The starting design is an 88-residue helical minibinder, modelled against a DUF4429 domain-containing protein from Bacillales. It rests on the target mainly through helix 3, with further contacts from helix 1 and the N-terminal loop.

Starting design: HTKEDWTAPGLRRKLRAMIASLRETLAAVRAAEARGGSPSLERMRRLMQALIARGKIVLANGTPEEIARFSSIADTAVMLVRRDLAAR

Target, possibly one domain of the full protein: MKTFSFKLYGGYKVNLDKKELTIDYQGEKWWFITRSKPRTKTIAFDDIVQVDYKESGMTFGYIRLITKENAGYPSSTYVARNDENAFMVEKDEITQLNEVLDLLKKRCNTIEFKHLKA

The predicted pose of the binder on its target:
Amino acid sequence: MKTFSFKLYGGYKVNLDKKELTIDYQGEKWWFITRSKPRTKTIAFDDIVQVDYKESGMTFGYIRLITKENAGYPSSTYVARNDENAFMVEKDEITQLNEVLDLLKKRCNTIEFKHLKA
Amino acid sequence: HTKEDWTAPGLRRKLRAMIASLRETLAAVRAAEARGGSPSLERMRRLMQALIARGKIVLANGTPEEIARFSSIADTAVMLVRRDLAAR
Repeated sequence: MKTFSFKLYGGYKVNLDKKELTIDYQGEKWWFITRSKPRTKTIAFDDIVQVDYKESGMTFGYIRLITKENAGYPSSTYVARNDENAFMVEKDEITQLNEVLDLLKKRCNTIEFKHLKA
Repeated sequence: HTKEDWTAPGLRRKLRAMIASLRETLAAVRAAEARGGSPSLERMRRLMQALIARGKIVLANGTPEEIARFSSIADTAVMLVRRDLAAR
């Protein structure tokens, strides 16, 4: 099992195991208002039909795991920001981004990895 | 996730929420300026004002693709400004 941490929006912890990936989103508050609640999402590698990714640039980067449930929605930073199957990536997290992508390619070697610009 | 959120009416609804977030963030920048202004706070205020003006135009006339692209830019800007304000 490999674990990665990403800092945006209160933070994500991403765990890759033999058969599944887990995204632990820690939640975000602004002032005394909860902007988004903590959540945990587990996605079996067998359920992933495509991986969409973007490096951070003018907009934040992301990895978005496409399954039957969220297929058909074009990826973008804002879509990924609001998708349980995704996590957001800053510019200084490029090494972690690439490590996760490399592990995903090992676990999901028959699917498309789509590099997005926006 | 909801399928309606990524239709044209769903995207407009989310853009209205993004404009509200921009206005909320502008108010926070103005509150920080009241406690002690700086060139960086002025730049953040001008950025929030410009994004609100552009957001209204995109809301009125934007294609779904234009709405999604603008919302991505605005969401990134809001996060960066809020992080700067929190660090003060």

Along binder helix 3, S71, S72 and D75 gather around target Y78, while the binder's T76, M79 and L80 meet target F60. Helix 1 reaches target W30, W31, R35 and Y78, and the loop lies beside target Y73. Every structure and outcome here is a prediction, and nothing has been measured. Each variant is made from, and compared with, the best design so far, called the template.

## Variant 1: W6Y/S71L/M79H

Binder W6 lies against target Y73, V79 and N82, binder S71 against target Y78, and binder M79 against target L8, Y9 and F60. Where does W6Y/S71L/M79H stand relative to the template?

Result: Ahead in predicted binding, and all three substitutions are carried forward. The tyrosine keeps target Y73 and V79, the leucine target Y78, and the histidine target Y9 and F60. Leucine may cover an aromatic ring better than serine does, but no single substitution can take the credit.

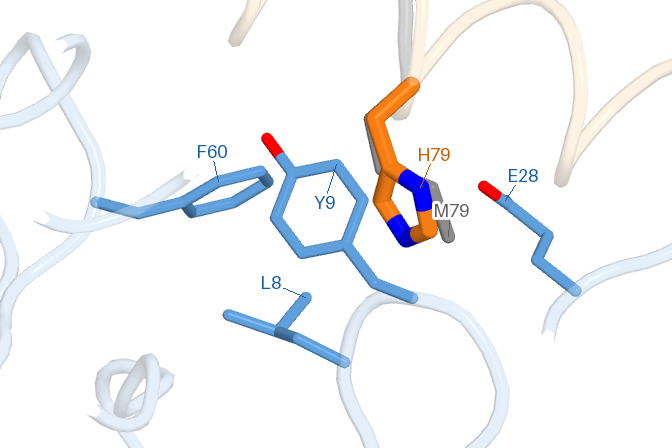
M79H is shown with the old side chain in gray, the new one in orange, and target L8, Y9, E28 and F60 in blue. These views use one predicted model apiece and draw its polar contacts as dashes; the discussion ignores those that don't recur across predictions.

## Variant 2: I73N

Binder I73, on helix 3, only grazes target T59. Does binding survive I73N intact?

Result: Yes, it is predicted to, and the template stays. Asparagine makes the same glancing contact, which suggests that little depends on this side chain being hydrophobic.

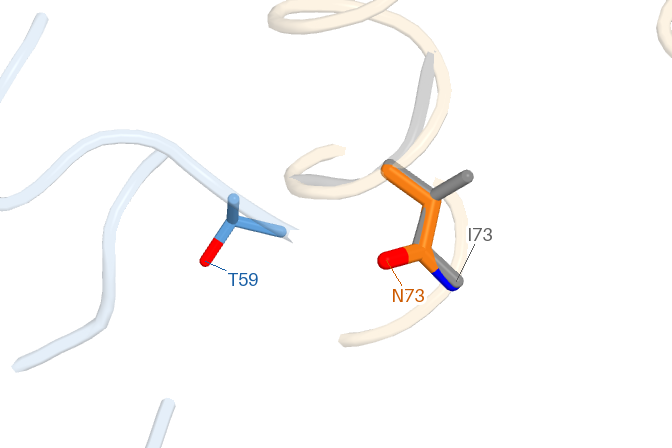
I73N is shown beside target T59.

## Variant 3: H1Q

Binder H1, at the tip of the loop, rests on target N82 and hydrogen-bonds to its backbone. Does the binder bind better with H1Q?

Result: Yes, far better in the prediction, and H1Q joins the template. Glutamine keeps both interactions, adds a hydrogen bond to the backbone of target V79, and lies against target Y73. Its flexible amide probably reaches backbone groups that a rigid ring cannot bridge.

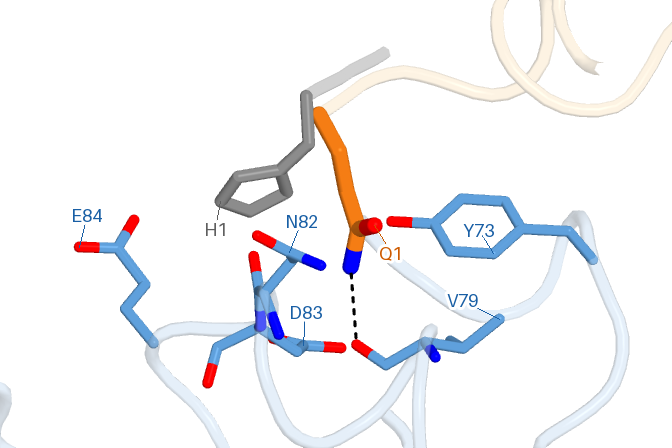
H1Q is shown with target Y73, V79 and N82.

## Variant 4: T76Y

Binder T76, on helix 3, sits against target T59 and F60 and hydrogen-bonds to the latter's backbone. What does T76Y mean for predicted binding?

Result: Decline, and a large one, so the template keeps threonine. The variant cannot be placed reliably on the target. A plausible inference is that the ring is too bulky to fit against this target loop.

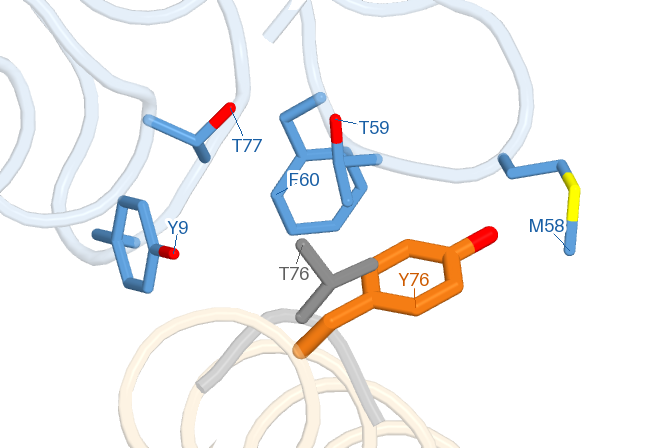
T76Y is shown with target M58, T59 and F60.

## Variant 5: K14Y

Binder K14, on helix 1, leans on target Y78. After K14Y, how well is the binder expected to bind?

Result: Probably less well than before, and lysine stays. The new tyrosine also touches target Y78, so the contacts do not explain the loss. Putting one aromatic ring beside another does not guarantee a gain.

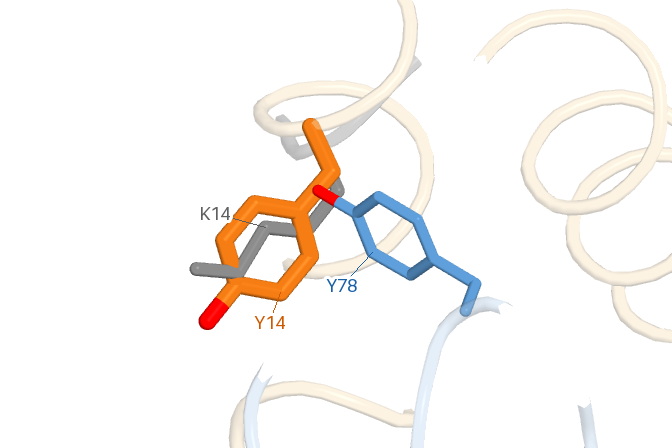
K14Y is shown beside target Y78.

## Variant 6: T76Q

Binder T76 touches target T59 and F60 and bonds to the backbone there. Is complex formation favoured or disfavoured by T76Q?

Result: Neither, as computed, and the template is unchanged. Glutamine keeps the packing and hydrogen-bonds to the backbones of target M58 and F60. Elsewhere, hydrogen bonds to target Y73 and Y9 appear, while some packing against target T77 and Y78 goes. The site seems to accept a longer side chain that is flexible and polar.

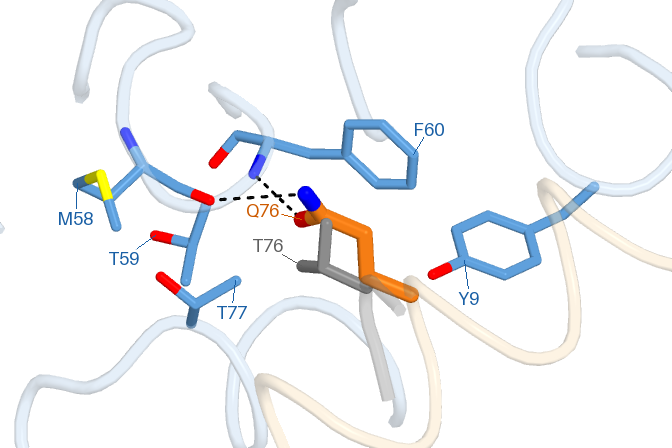
T76Q is shown with target M58, T59 and F60.

## Variant 7: Q1V/T76F/R82I

Binder Q1 bonds to the target backbone at V79 and N82, and binder T76 does so at target F60. Binder R82, on helix 3, lies on target W30, near the like charge of target R35. Where does Q1V/T76F/R82I stand against the template?

Result: Far behind in predicted binding, and none is kept. No trustworthy arrangement of the complex emerges. Losing the glutamine's hydrogen bonds and placing a ring at position 76 are both plausible causes, but their effects cannot be separated.

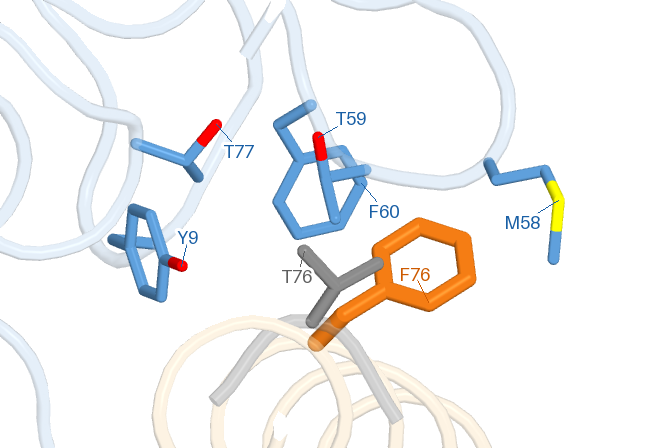
T76F is shown with target M58, T59 and F60.

## Variant 8: D75H

Binder D75, on helix 3, forms a salt bridge with target R81, hydrogen-bonds to target Y9 and touches target Y78. Does binding survive D75H intact?

Result: No, it is predicted to weaken greatly, and aspartate stays. Histidine keeps the same neighbours and the hydrogen bond, but not the salt bridge. Binder helix 1 also loses contacts with target W30, R35 and Y78. The cause could be the missing charge, or a bulky ring shifting the binder.

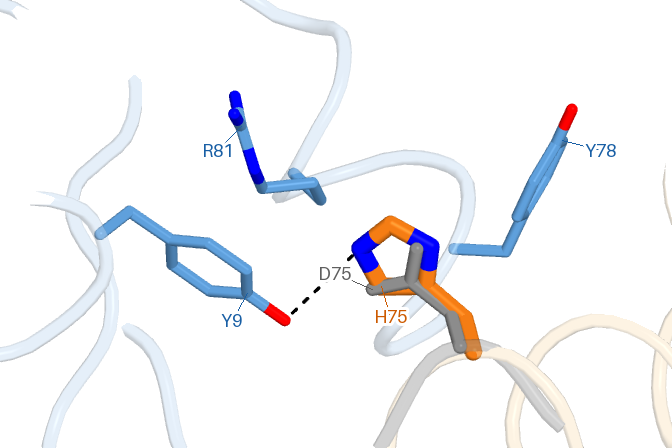
D75H is shown with target Y9, Y78 and R81.

## Variant 9: K3T

Binder K3, in the loop, rests against target Y73. Does the binder bind better with K3T?

Result: No, about the same in the prediction, so lysine remains. Threonine only brushes target G72 and Y73, suggesting that the lysine's packing contributes little in this template.

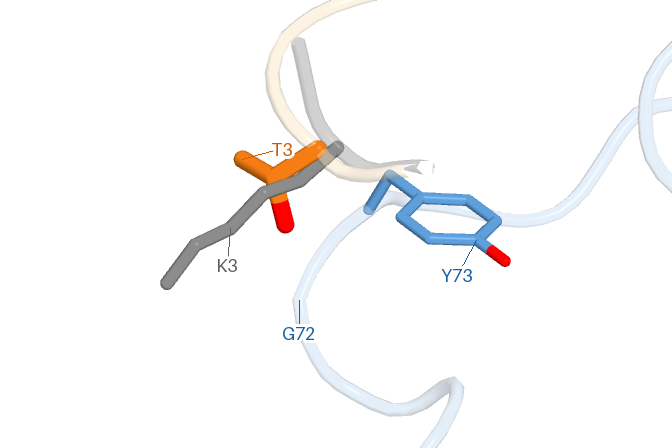
K3T is shown with target G72 and Y73.

## Variant 10: A68L

Binder A68, on helix 3, makes no consistent contact with the target. Which word describes the predicted effect of A68L on binding?

Result: Improvement, and A68L enters the template. Leucine reaches target P74, S76 and Y78, probably burying surface that alanine is too short to cover. The binder's loop also gains contacts with target A71, Y73 and P74, although helix 1 gives up packing against target Y78 and W30.

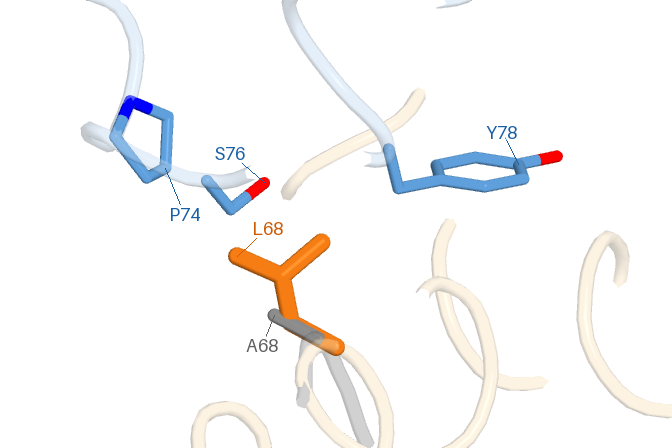
A68L is shown with target P74, S76 and Y78.

## Variant 11: Y6L

Binder Y6, in the loop, now nestles among target Y73, P74, Y78 and V79. After Y6L, how well is the binder expected to bind?

Result: Probably less well, so tyrosine is retained. Leucine reaches only target Y73, and binder Q1 and K3 lose some contacts too. A broad aromatic ring seems both to span this patch and to steady the loop.

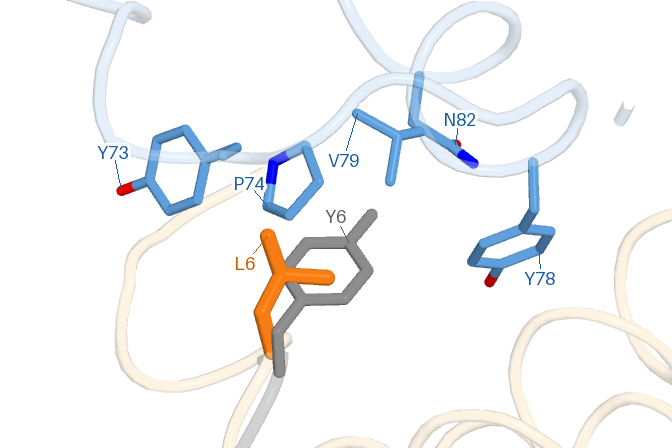
Y6L is shown with target Y73, P74, Y78 and V79.

## Variant 12: D75V

Binder D75 still pairs with target R81 and hydrogen-bonds to target Y9. Does D75V favour or disfavour complex formation?

Result: Neither, by prediction, and the template stands. Valine touches target Y78 and bonds to target Y9 through its own backbone. The salt bridge thus appears replaceable, so histidine's earlier loss may owe more to shape than to charge, though the templates differ.

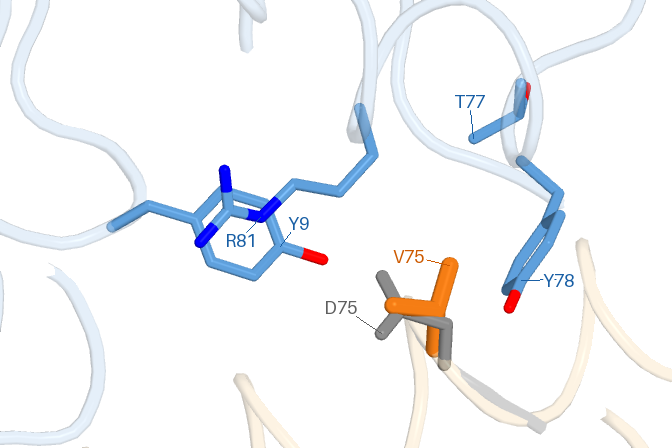
D75V is shown with target Y9, Y78 and R81.

## Variant 13: R83L

Binder R83, late in helix 3, forms a salt bridge with target E90. Where does R83L stand relative to the template?

Result: Level with it in predicted binding, and arginine stays. Leucine loses the bridge and scarcely reaches target L8. The charge pair may be worth little, as is common where water competes for both partners.

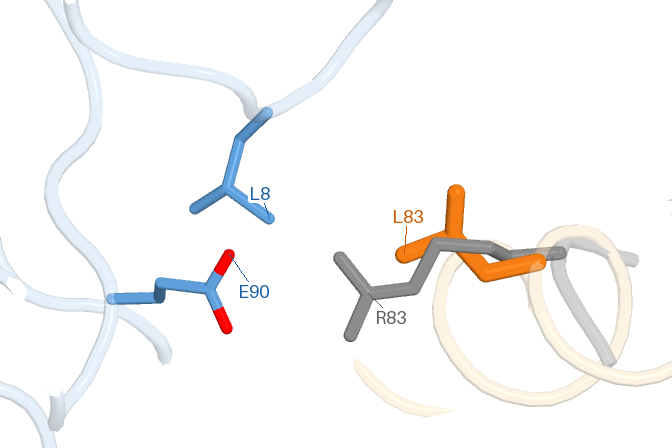
R83L is shown with target L8 and E90.

## Variant 14: K3L/S72D/H79Y

Binder K3 now contacts target A71, G72 and Y73. On helix 3, binder S72 bonds to the backbone of target Y78, and binder H79 lies against target Y9 and F60. Does binding survive K3L/S72D/H79Y intact?

Result: Yes, computed binding is about the same, and the template is unchanged. Leucine keeps only target Y73, aspartate adds hydrogen bonds to target S76 and T77, and tyrosine adds packing with target L8 and a bond to the backbone of target Y9. Gains and losses may cancel, or each may be small.

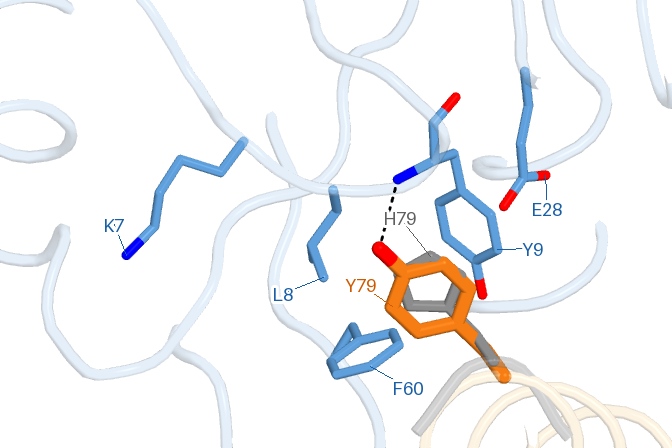
H79Y is shown with target L8, Y9 and F60.

## Variant 15: Q1S/K3I/R82W

Binder Q1 bonds to the backbones of target V79 and N82, binder K3 to that of target A71, and binder R82 rests on target W30. Does the binder bind better with Q1S/K3I/R82W?

Result: No, it is predicted to bind worse, and none is adopted. Serine hardly reaches target Y73 and N82, isoleucine holds only target Y73, and tryptophan stays on target W30. Given the large effect of H1Q, losing glutamine is the likeliest cause, although this variant does not isolate it.

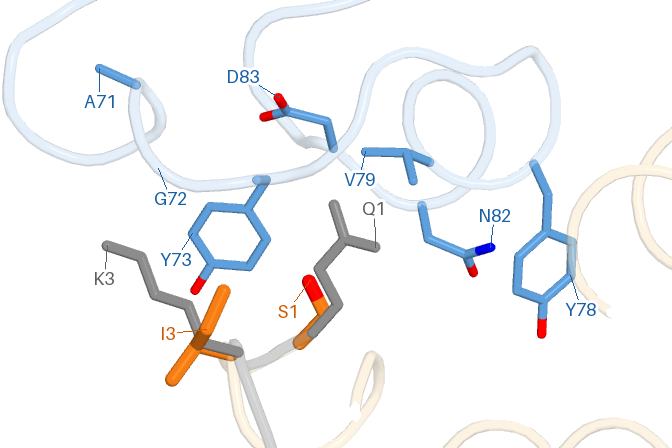
Q1S and K3I are shown with target A71, Y73, V79 and N82.

## Variant 16: R82V

Binder R82 touches target W30 with its positive charge close to target R35. What effect is R82V predicted to have on binding?

Result: None, and arginine remains. Valine meets target W30 and W31, which also gain contacts from binder V78 and L85 respectively. Added packing and the removal of a like charge might both seem helpful, so the contacts leave this tie unexplained.

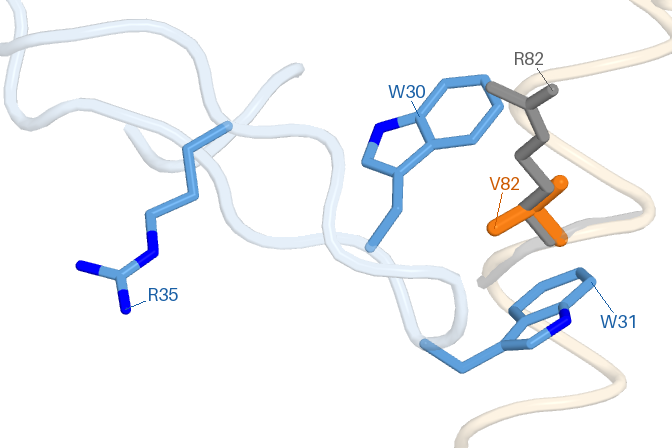
R82V is shown with target W30, W31 and R35.

## Variant 17: L68A/S72N/L80Q

On helix 3, binder L68 covers target P74, S76 and Y78, binder S72 bonds to the backbone of target Y78, and binder L80 touches target F60. After L68A/S72N/L80Q, how well is the binder expected to bind?

Result: Probably far less well, and the template stays. The complex has no dependable modelled structure. Undoing A68L probably contributes, and a polar glutamine may suit target F60 poorly, but each substitution's share is unknown.

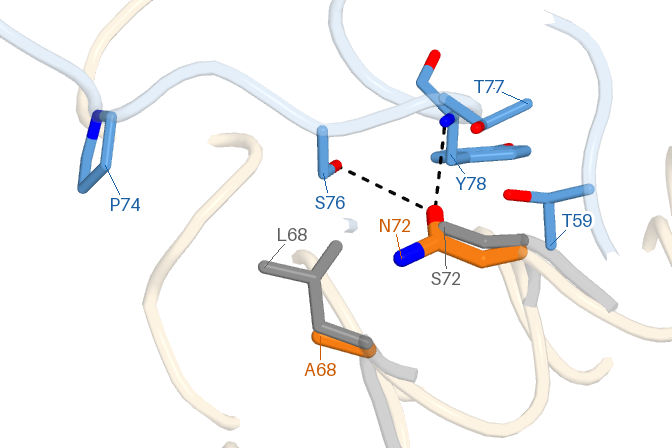
S72N and L68A are shown with target P74, S76, T77 and Y78.

## Variant 18: K14V

Binder K14, on helix 1, now only skims target Y78. Is complex formation favoured or disfavoured by K14V?

Result: Neither, as modelled, so lysine is kept. Valine and binder D75 settle against target Y78, and binder H79 gains a hydrogen bond to target E28. As with tyrosine at position 14, touching target Y78 from here seems to offer no advantage.

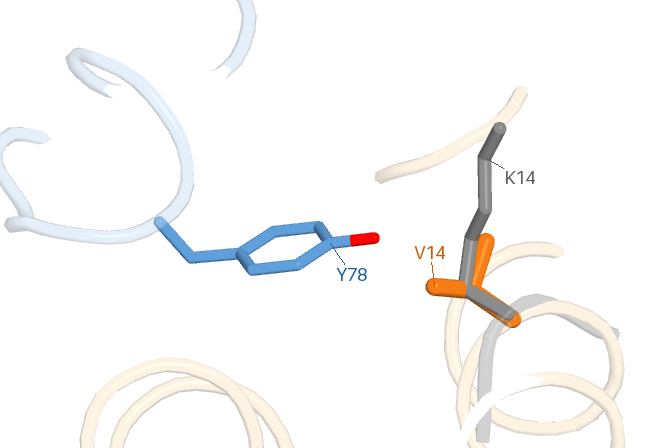
K14V is shown beside target Y78.

## The final design

The best design carries H1Q/W6Y/A68L/S71L/M79H. It is predicted to bind far better than the start, and its interface is modelled with confidence.

Final design: QTKEDYTAPGLRRKLRAMIASLRETLAAVRAAEARGGSPSLERMRRLMQALIARGKIVLANGTPEEILRFLSIADTAVHLVRRDLAAR

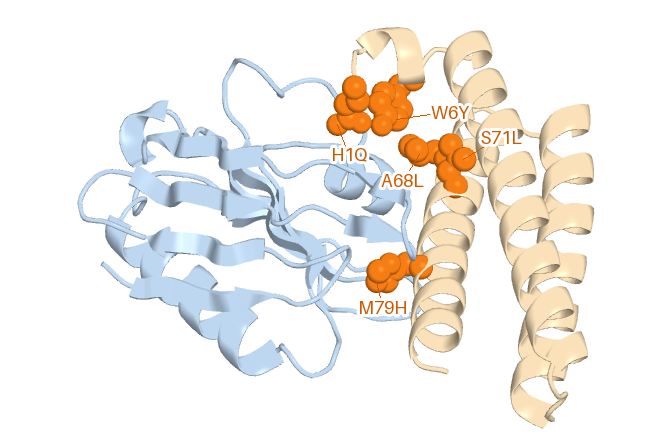
The whole final complex is shown with the target in pale blue, the binder in pale orange, and side chains that differ from the start as orange spheres.

## What this target wants

The binder's N-terminal loop and helix 3 carry the modelled interface. In the loop, the predictions favour glutamine at position 1, bonding to the backbone of target V79 and N82, and an aromatic residue at position 6, spanning target Y73, P74, Y78 and V79.

On helix 3, they favour leucine over alanine at position 68, where it reaches target P74, S76 and Y78. Position 76 suits a polar, non-aromatic side chain, threonine or glutamine, that bonds to the backbone of target F60. Position 75 accepts a compact residue, aspartate or valine. Binder L71 and S72 against target Y78, and binder H79 and L80 against target F60, complete the core, though none is tested alone. Positions 3, 73, 82 and 83 tolerate the single substitutions tried without gaining from them.

The predictions argue against aromatic rings at binder position 76, histidine at 75, tyrosine at 14, leucine at 6, and giving up Q1 or L68. They also suggest caution in judging a design by its contacts, since several variants add packing or hydrogen bonds without improving predicted binding.